A tyrosine set in a loop, next to a helical face rich in leucine and methionine, was the most distinctive residue of the site examined here. It belonged to the target, a DUF1844 domain-containing protein from Acidobacteriota.

Target sequence: MPPLPPATFEYLALSLRLQAEMQLGLYTGKEEGSVPPDLKGARQTIDLLGVLQEKTRGNLSLEEQRLLDNSLTELRFRYVQAAEKVNKKP

Starting minibinder, 91 residues: SSMEKYLDRFSDEELIGFVYFNMAPLKKILKSKGIPVDESMGPEGMVELLRKKPSLKNYQIGNVVLHLLVRYFERKGDEEKARIAREILEN

Backbone model:
């Protein structure tokens, strides 16, 4: 039986952050023609983190809040960067 | 880089769970491409599969799984398999 991860807020938030980073193409291979970013999926994952931020307002430890806030800030910035690269390709 | 920073925050239980969680969609993609995959395959089998088919690292999920396998085997003390995973990522 495969092991189950512990049910902590940090695990949930980090898992969603890593999923969004993958969808944005931040873990592509070295070769040209790597899989293009999944911008639609990335936006959905980022929006889910936003829902978590709203629904947990006032109920997180300082470290949990920092993780969530920093993740959303970085992911939204990376989303814009990824969207710009896709739109600028000939 | 960003993934590596956050993997260091995972406990051993969180890391192994995250490895299995991400292996599942990779197995599904491999099957959809006609590559035979043992459903019960663990991290050891996965690193050997990726060693035999290194172009799989060019898929996002393949690249992610390799990063996870490096950290998993490092923490387990299996330097041979950690080295194999690192070599696939770097080549």
């Amino acid at each position: 039986m495969p092991p189950l991860p512990p049910a902590t807020f940090e695990y949930l938030a980090l898992s969603l952050r890593l999923q969004a980073e993958m969808q944005l193409g931040l873990y592509t291979g070295k070769e040209e023609g790597s899989v293009p970013p999944d911008l639609k999926g990335a936006r959905q994952t980022i929006d889910l983190l936003g829902v978590l931020q709203e629904k947990t307002r006032g109920n997180l430890s300082l470290e949990e809040q920092r993780l969530l806030d920093n993740s959303l800030t970085e992911l939204r910035f990376r989303y814009v960067q990824a969207a710009e690269k896709v739109n600028k390709k000939p | 880089s960003s993934m590596e920073k956050y993997l260091d925050r995972f406990s051993d239980e969180e890391l192994i769970g995250f490895v299995y969680f991400n292996m599942a969609p990779l197995k599904k993609i491999l099957k959809s491409k006609g590559i035979p995959v043992d459903e019960s395959m663990g991290p050891e089998g996965m690193v050997e599969l990726l060693r035999k088919k290194p172009s799989l690292k060019n898929y996002q999920i393949g690249n992610v799984v390799l990063h996870l396998l490096v950290r998993y085997f490092e923490r387990k003390g299996d330097e041979e398999k950690a080295r194999i995973a690192r070599e696939i990522l770097e080549n």

Every structure and binding effect below was computed, and nothing was measured. All mutations were made in the binder, and each mutant was compared with the current lead. The first lead was the starting design, which had no reliably predicted placement on the target.

## Mutant 1

The first mutation was N to Y at position 63, in the binder's fifth helix, where no contacts could yet be assigned. It was predicted to be deleterious. The aromatic replacement left the binding geometry just as uncertain, so no structural cause could be identified.

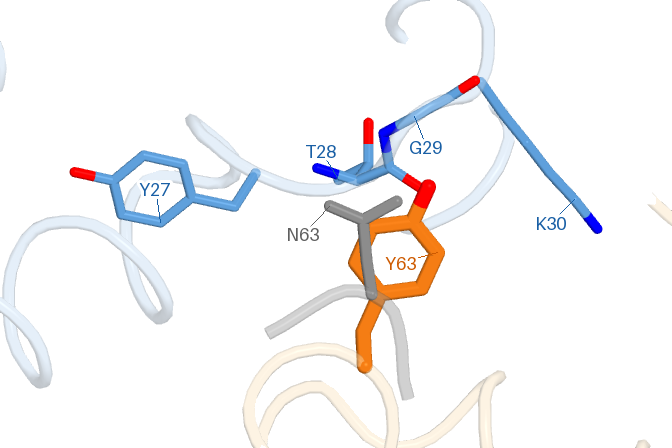
N to Y at position 63 near target Y27, T28, G29 and K30, with the old side chain gray, the new one orange and target residues blue. Throughout, dashed lines are the polar contacts of just the one model drawn; a bond that most other predictions lack is treated as absent in the text.

## Mutant 2

Position 58, in the fourth helix, went from N, which had no known partner, to F. The calculation disfavored the change. Adding a hydrophobic ring here produced no dependable complex, and the starting design stayed.

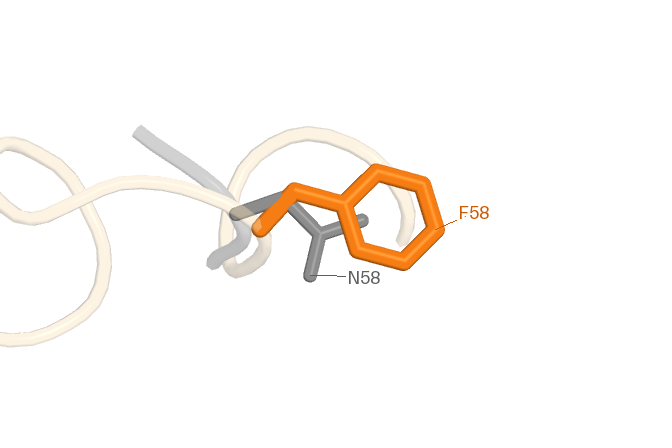
N to F at position 58, with the old binder laid onto the new pose and no target residue close enough to draw.

## Mutant 3

This mutant combined P to L at position 25 in the second helix, N to F at position 58 and N to Q at position 63. None of the old residues had assignable contacts. The set was computed to be unfavorable. Docking remained unresolved, and the individual effects could not be separated.

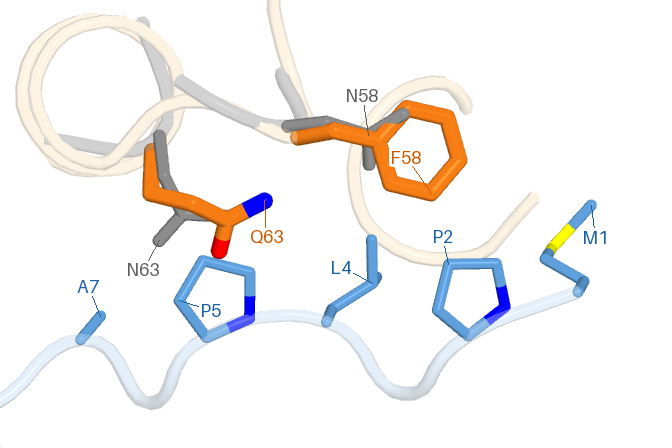
N to F at position 58 and N to Q at position 63, with the old binder laid onto the new pose and target M1, P2, L4, P5 and A7 drawn.

## Mutant 4

The asparagine at position 63, still without a defined partner, was changed from N to A. This was predicted to strengthen binding, and the mutant became the current lead. A credible complex emerged, with A63 against target Y27. Alanine is small and suits helices, so it probably let the fifth helix settle close to the target's loop.

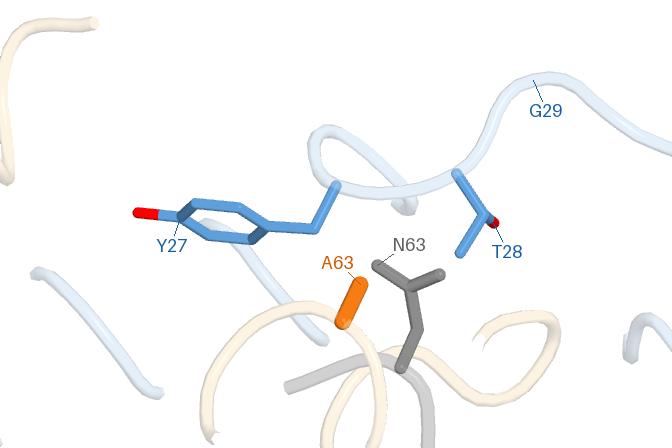
N to A at position 63, with target Y27, T28 and G29.

## Mutant 5

Three mutations came together: M to L at position 3, N to D at position 22 and Q to S at position 60. Binder M3, in the first helix, had rested on target Y27, and N22 had grazed target L18. Binder Q60, in the fifth helix, had lain against target M22, G25, Y27 and T28, hydrogen bonding to T28 and the backbone of L26 and Y27.

The combination was predicted to be strongly deleterious, and the complex lost its definition. Serine was probably too short to preserve the glutamine's bonds, although the other mutations may have contributed.

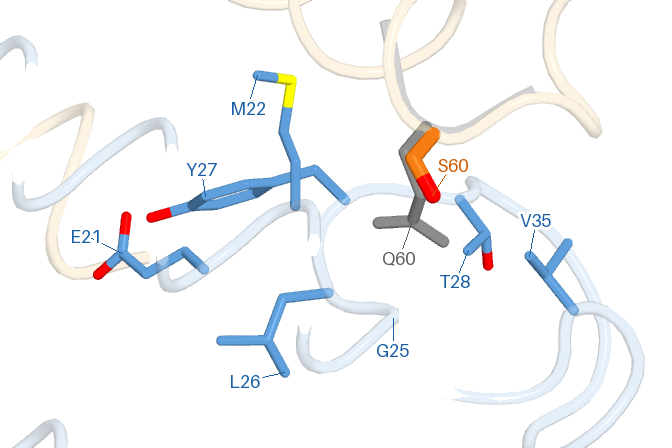
Q to S at position 60, with target M22, G25, L26, Y27 and T28 among the residues drawn.

## Mutant 6

Next came Q to N at position 60 alone, shortening the side chain that hydrogen bonded to the target's loop. Binding was predicted to weaken sharply, and no reliable placement remained. Asparagine keeps the amide but is one carbon shorter, which suggested that reach mattered.

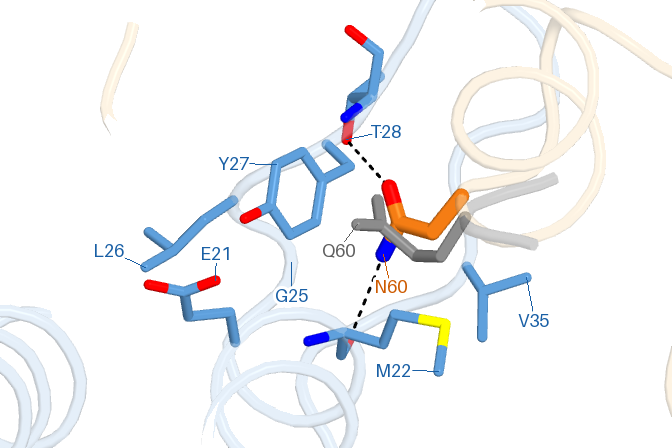
Q to N at position 60, beside target M22 and the loop from G25 to T28.

## Mutant 7

Q to M at position 60 put a nonpolar side chain of similar length in place of the glutamine that met target M22 and the loop. The calculation strongly disfavored it. The binder again had no settled position, suggesting that length was insufficient without an amide to pair with the loop's backbone.

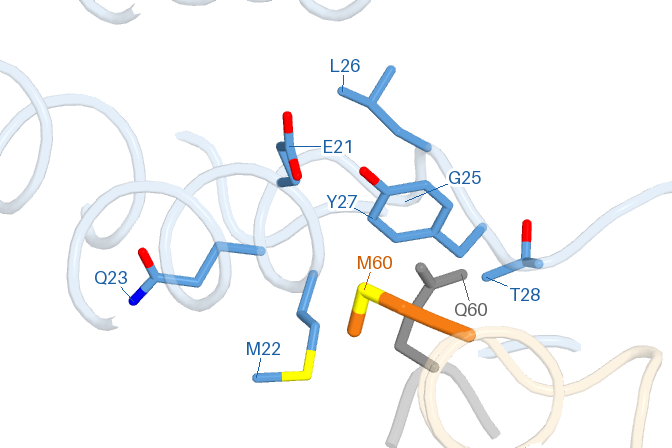
Q to M at position 60, with target M22, G25, L26, Y27 and T28 among its neighbors.

## Mutant 8

At the binder's C terminus, N to S at position 91 replaced a residue that only brushed target K30. This was computed to be highly unfavorable, and the docking became uncertain. So faint a contact did not explain so large an effect.

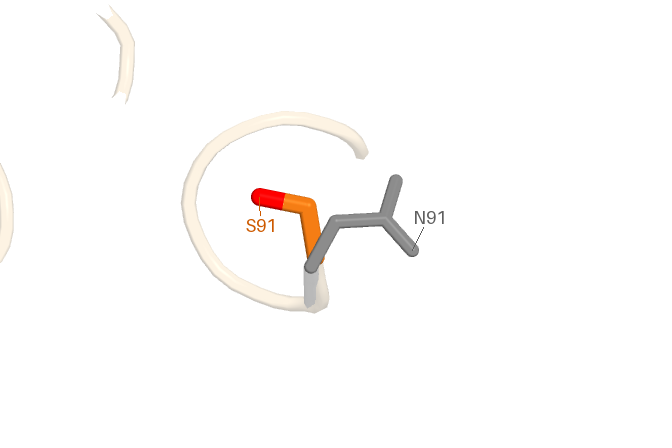
N to S at position 91, with the mutant laid onto the earlier pose and no target residue near enough to draw.

## Mutant 9

In the second helix, E to L at position 14 replaced a glutamate that leaned on target P6. A large loss of binding was predicted. No trustworthy complex remained, perhaps because branched leucine fitted this spot less well than a longer, more flexible side chain.

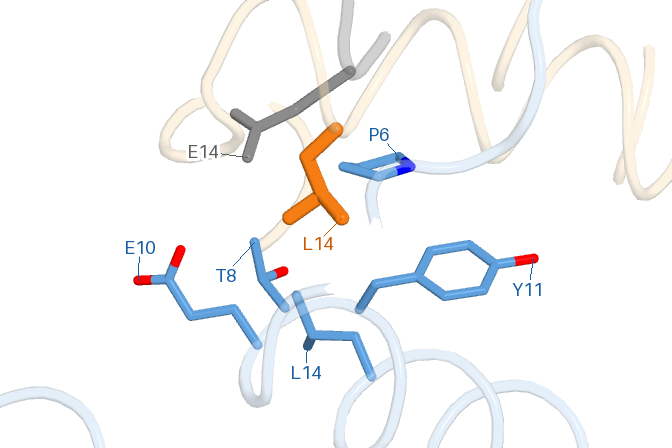
E to L at position 14, with target P6, T8, E10, Y11 and L14.

## Mutant 10

This mutant carried S to I at position 2, Q to R at position 60 and H to K at position 67. Binder S2 had hydrogen bonded to target R17, Q60 had engaged the target's loop, and H67 had skimmed target Y27. Together the mutations were predicted to be severely deleterious. The binding geometry became indeterminate, in line with the earlier replacements of Q60, though no one mutation could be blamed.

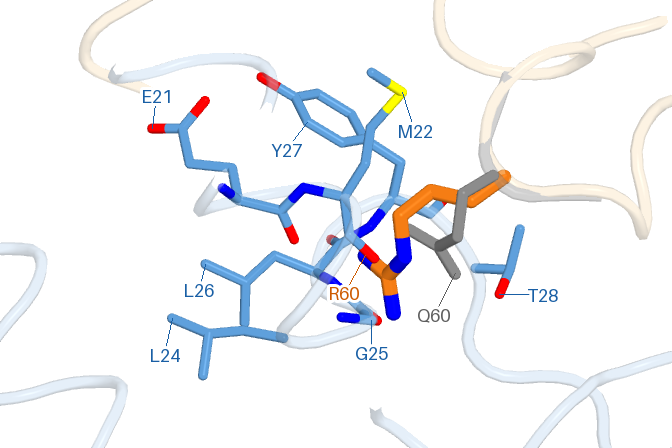
Q to R at position 60, with the mutant laid onto the earlier pose and target M22 and G25 to T28 among the residues drawn.

## Mutant 11

F to Q at position 21, in the second helix, replaced a ring that sat against target P5. The calculation favored this mutant, making it the current lead.

Binder Q21 both touched and hydrogen bonded to target Y11. Elsewhere, the backbone of binder G17 gained a hydrogen bond to that tyrosine, binder E14 gained one to target T8, and binder R9 formed a salt bridge with target E10. An amide can pair with a tyrosine hydroxyl, and this probably helped seat the helix.

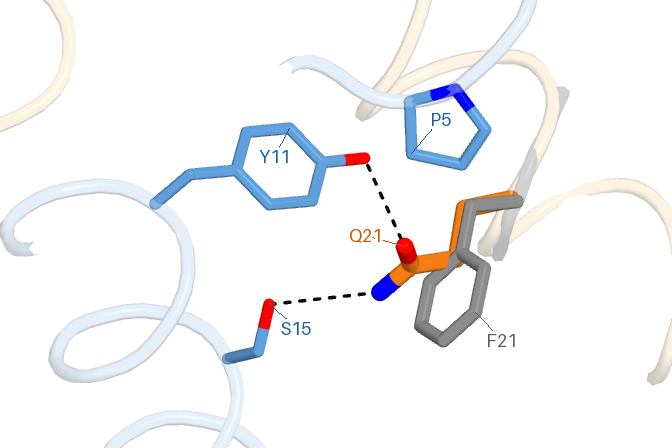
F to Q at position 21, with target P5, Y11 and S15.

## Mutant 12

The mutations were E to M at position 14, Y to V at position 59 and V to L at position 64. Binder E14 had contacted target P6 and Y11 and hydrogen bonded to T8. Binder Y59, in a loop, had grazed target T28 and E31, while V64, in the fifth helix, had met target L18, M22 and Y27.

The trio was computed to be favorable, and all three were carried into the current lead. Binder M14 lay against target P6, E10 and Y11, V59 only brushed target T28, and L64 contacted target M22 and Y27. Binder Y6 gained a hydrogen bond to target R17, while the binder's backbone bonds to target Y11 were lost. Removing a negative charge near target E10 may have helped, but this mutant could not apportion credit.

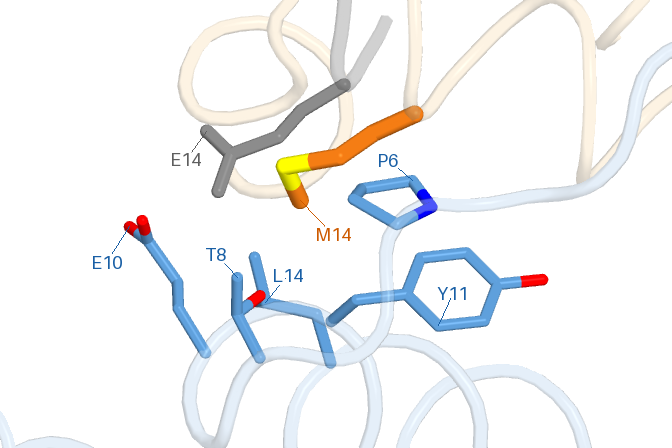
E to M at position 14, with target P6, T8, E10, Y11 and L14.

## Mutant 13

M to H at position 14 replaced the methionine lying across target P6, E10 and Y11. This was predicted to weaken binding greatly. The complex could no longer be placed with confidence, and a rigid ring, like branched leucine earlier, may have been the wrong shape.

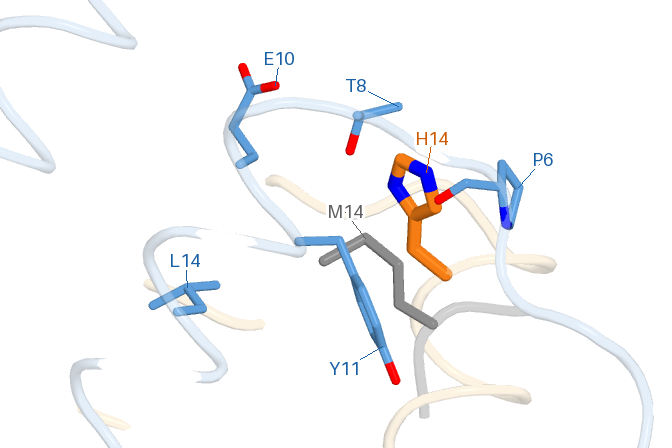
M to H at position 14, with target P6, T8, E10, Y11 and L14.

## Mutant 14

In the first helix, M to F at position 3 changed a residue that rested on target Y27. The mutation was predicted to be beneficial and joined the current lead.

Binder F3 kept the same partner, plausibly gaining from contact between aromatic rings. Binder M14 and F18 now reached target L14, and the backbone bond from binder G17 to target Y11 returned. The R9 salt bridge and the Y6 hydrogen bond disappeared, suggesting that neither was essential.

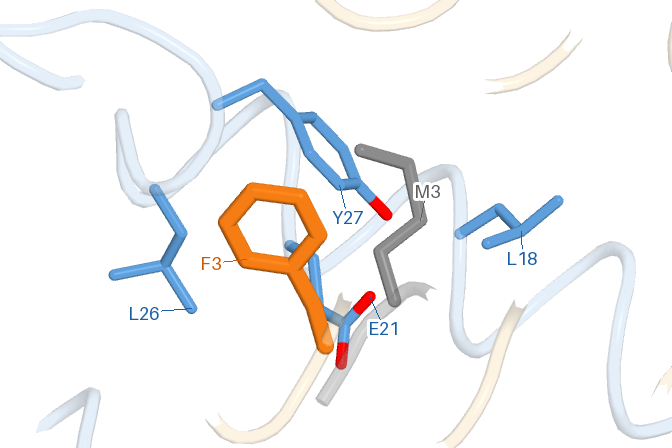
M to F at position 3, with target L18, E21, L26 and Y27.

## Mutant 15

A to N at position 63 restored the starting residue where alanine had sat against target Y27 and T28. The reversion was computed to be very unfavorable. Binder N63 only grazed target Y27 and G29, and binder Q60 lost its contact with target M22 and its hydrogen bond to the G25 backbone. The larger side chain seemed to hold the helix away from the loop.

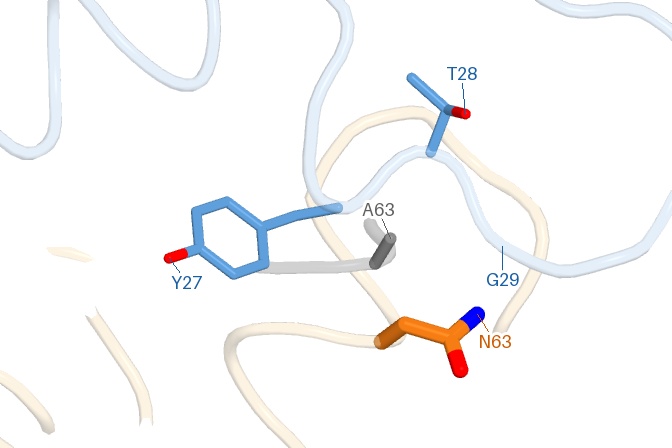
A to N at position 63, with target Y27, T28 and G29.

## Mutant 16

Three reversions were combined: M to E at position 14, A to N at position 63 and L to V at position 64. Binder M14 had touched target E10, Y11 and L14, A63 had touched target Y27 and T28, and L64 had touched target M22 and Y27. The calculation disfavored the set.

The binder shifted, and its Q60 lost hydrogen bonds to the backbone of target G25 and Y27. Binder E14 bonded to target T8 but sat near the like-charged target E10, while N63 and V64 both touched target Y27. The predicted penalty was milder than for N63 alone, perhaps because the shift offered other contacts, including binder F3 with target L14 and L18.

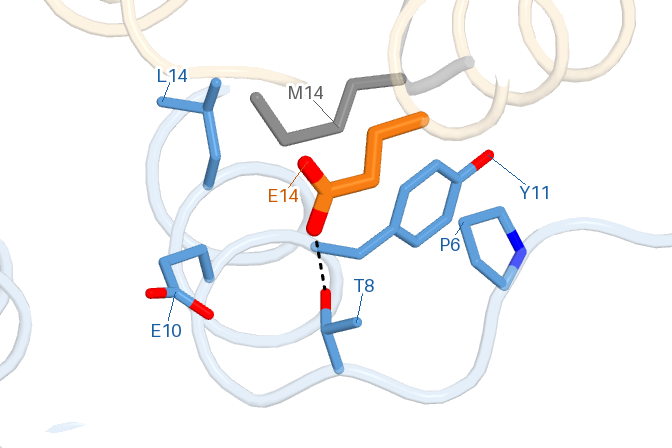
M to E at position 14, with target P6, T8, E10, Y11 and L14.

## Mutant 17

H to R at position 67, in the fifth helix, replaced a residue in glancing contact with target Y27. It was predicted to weaken binding. Binder R67 lay more fully against that tyrosine and binder F3 reached target L18, but binder M14 lost target L14. These exchanges did not clearly explain the result.

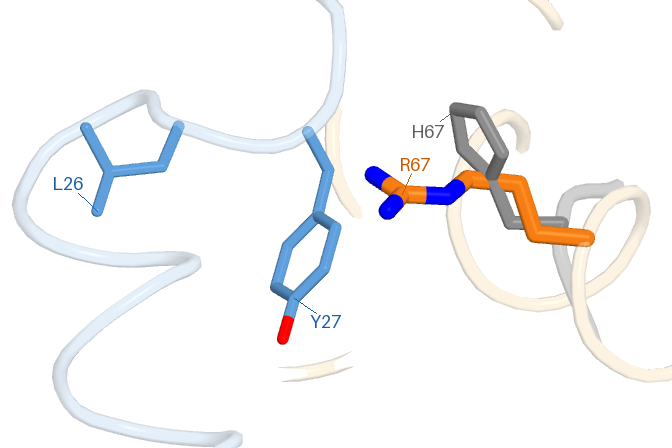
H to R at position 67, with target L26 and Y27.

## Mutant 18

Q to P at position 60 replaced the glutamine that now hydrogen bonded to target T28 and the backbone of G25, L26 and Y27. The effect was predicted to be strongly deleterious. The binder moved, its P60 made no lasting contact, and its A63 lost target T28. Proline has no side-chain amide, which probably left the loop unanchored.

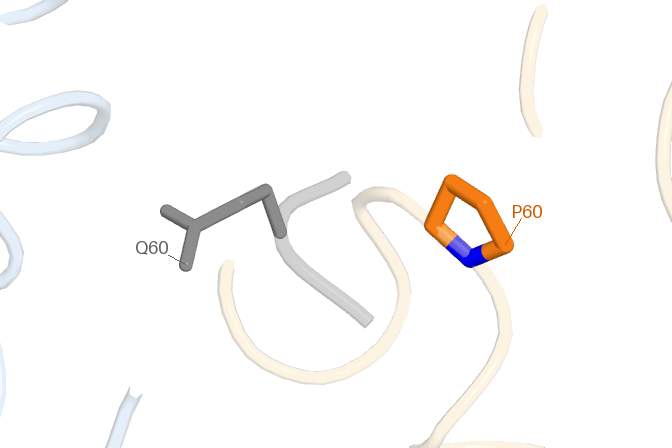
Q to P at position 60, with the old binder laid onto the new pose and no target residue close enough to draw.

## Mutant 19

M to E at position 14 was made alone, replacing the side chain that lay on target E10, Y11 and L14. The calculation heavily disfavored it, and no dependable complex remained. Repulsion from target E10 and lost nonpolar contact were plausible causes. Earlier leads and mutant 16 had docked with glutamate here, so its cost evidently depended on the surrounding sequence.

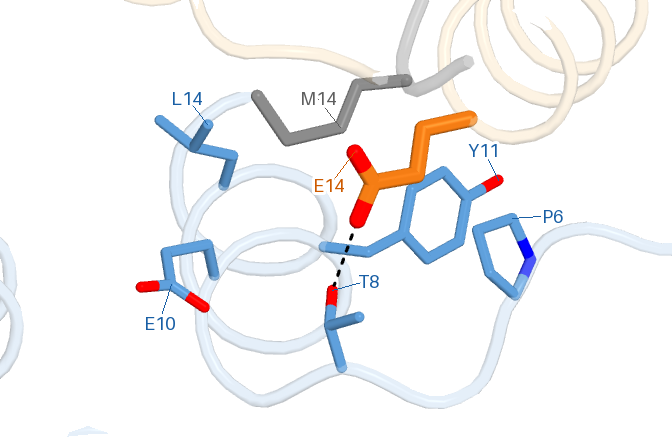
M to E at position 14, with target P6, T8, E10, Y11 and L14.

## What the predictions favored

Mutant 14 was the best design overall, with a confidently modelled interface and far stronger predicted binding than the start. It differed from the start by F3, M14, Q21, V59, A63 and L64.

Final sequence: SSFEKYLDRFSDEMLIGFVYQNMAPLKKILKSKGIPVDESMGPEGMVELLRKKPSLKNVQIGALVLHLLVRYFERKGDEEKARIAREILEN

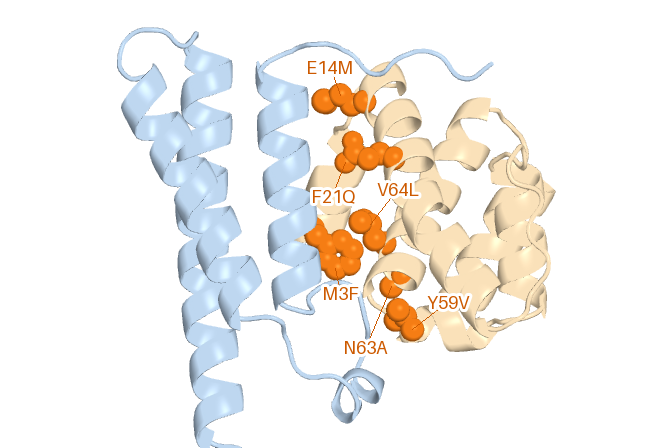
The whole final complex, with the target pale blue, the binder pale orange and side chains that differ from the start as orange spheres.

At the target's loop from G25 to T28, the predictions favored glutamine at binder position 60, apparently for an amide with enough reach to bond to the backbone. They also favored small alanine at position 63 and aromatic phenylalanine at position 3, both against target Y27. Binder I61 and L64 covered target M22, although L64 and V59 were never tested alone.

Along the target's helical face, the calculations preferred flexible, uncharged methionine at binder position 14 and a hydrogen-bonding glutamine at position 21, both beside target Y11. Binder Y6, F10 and F18 added aromatic contact with target L14, and E13, I16 and Y20 met the target's N-terminal prolines, though none of these was varied.

The predictions argued against replacing binder Q60, enlarging position 63, or placing branched, ring-bearing or acidic side chains at position 14. They also disfavored arginine at position 67 and serine at position 91, for reasons the contacts left open.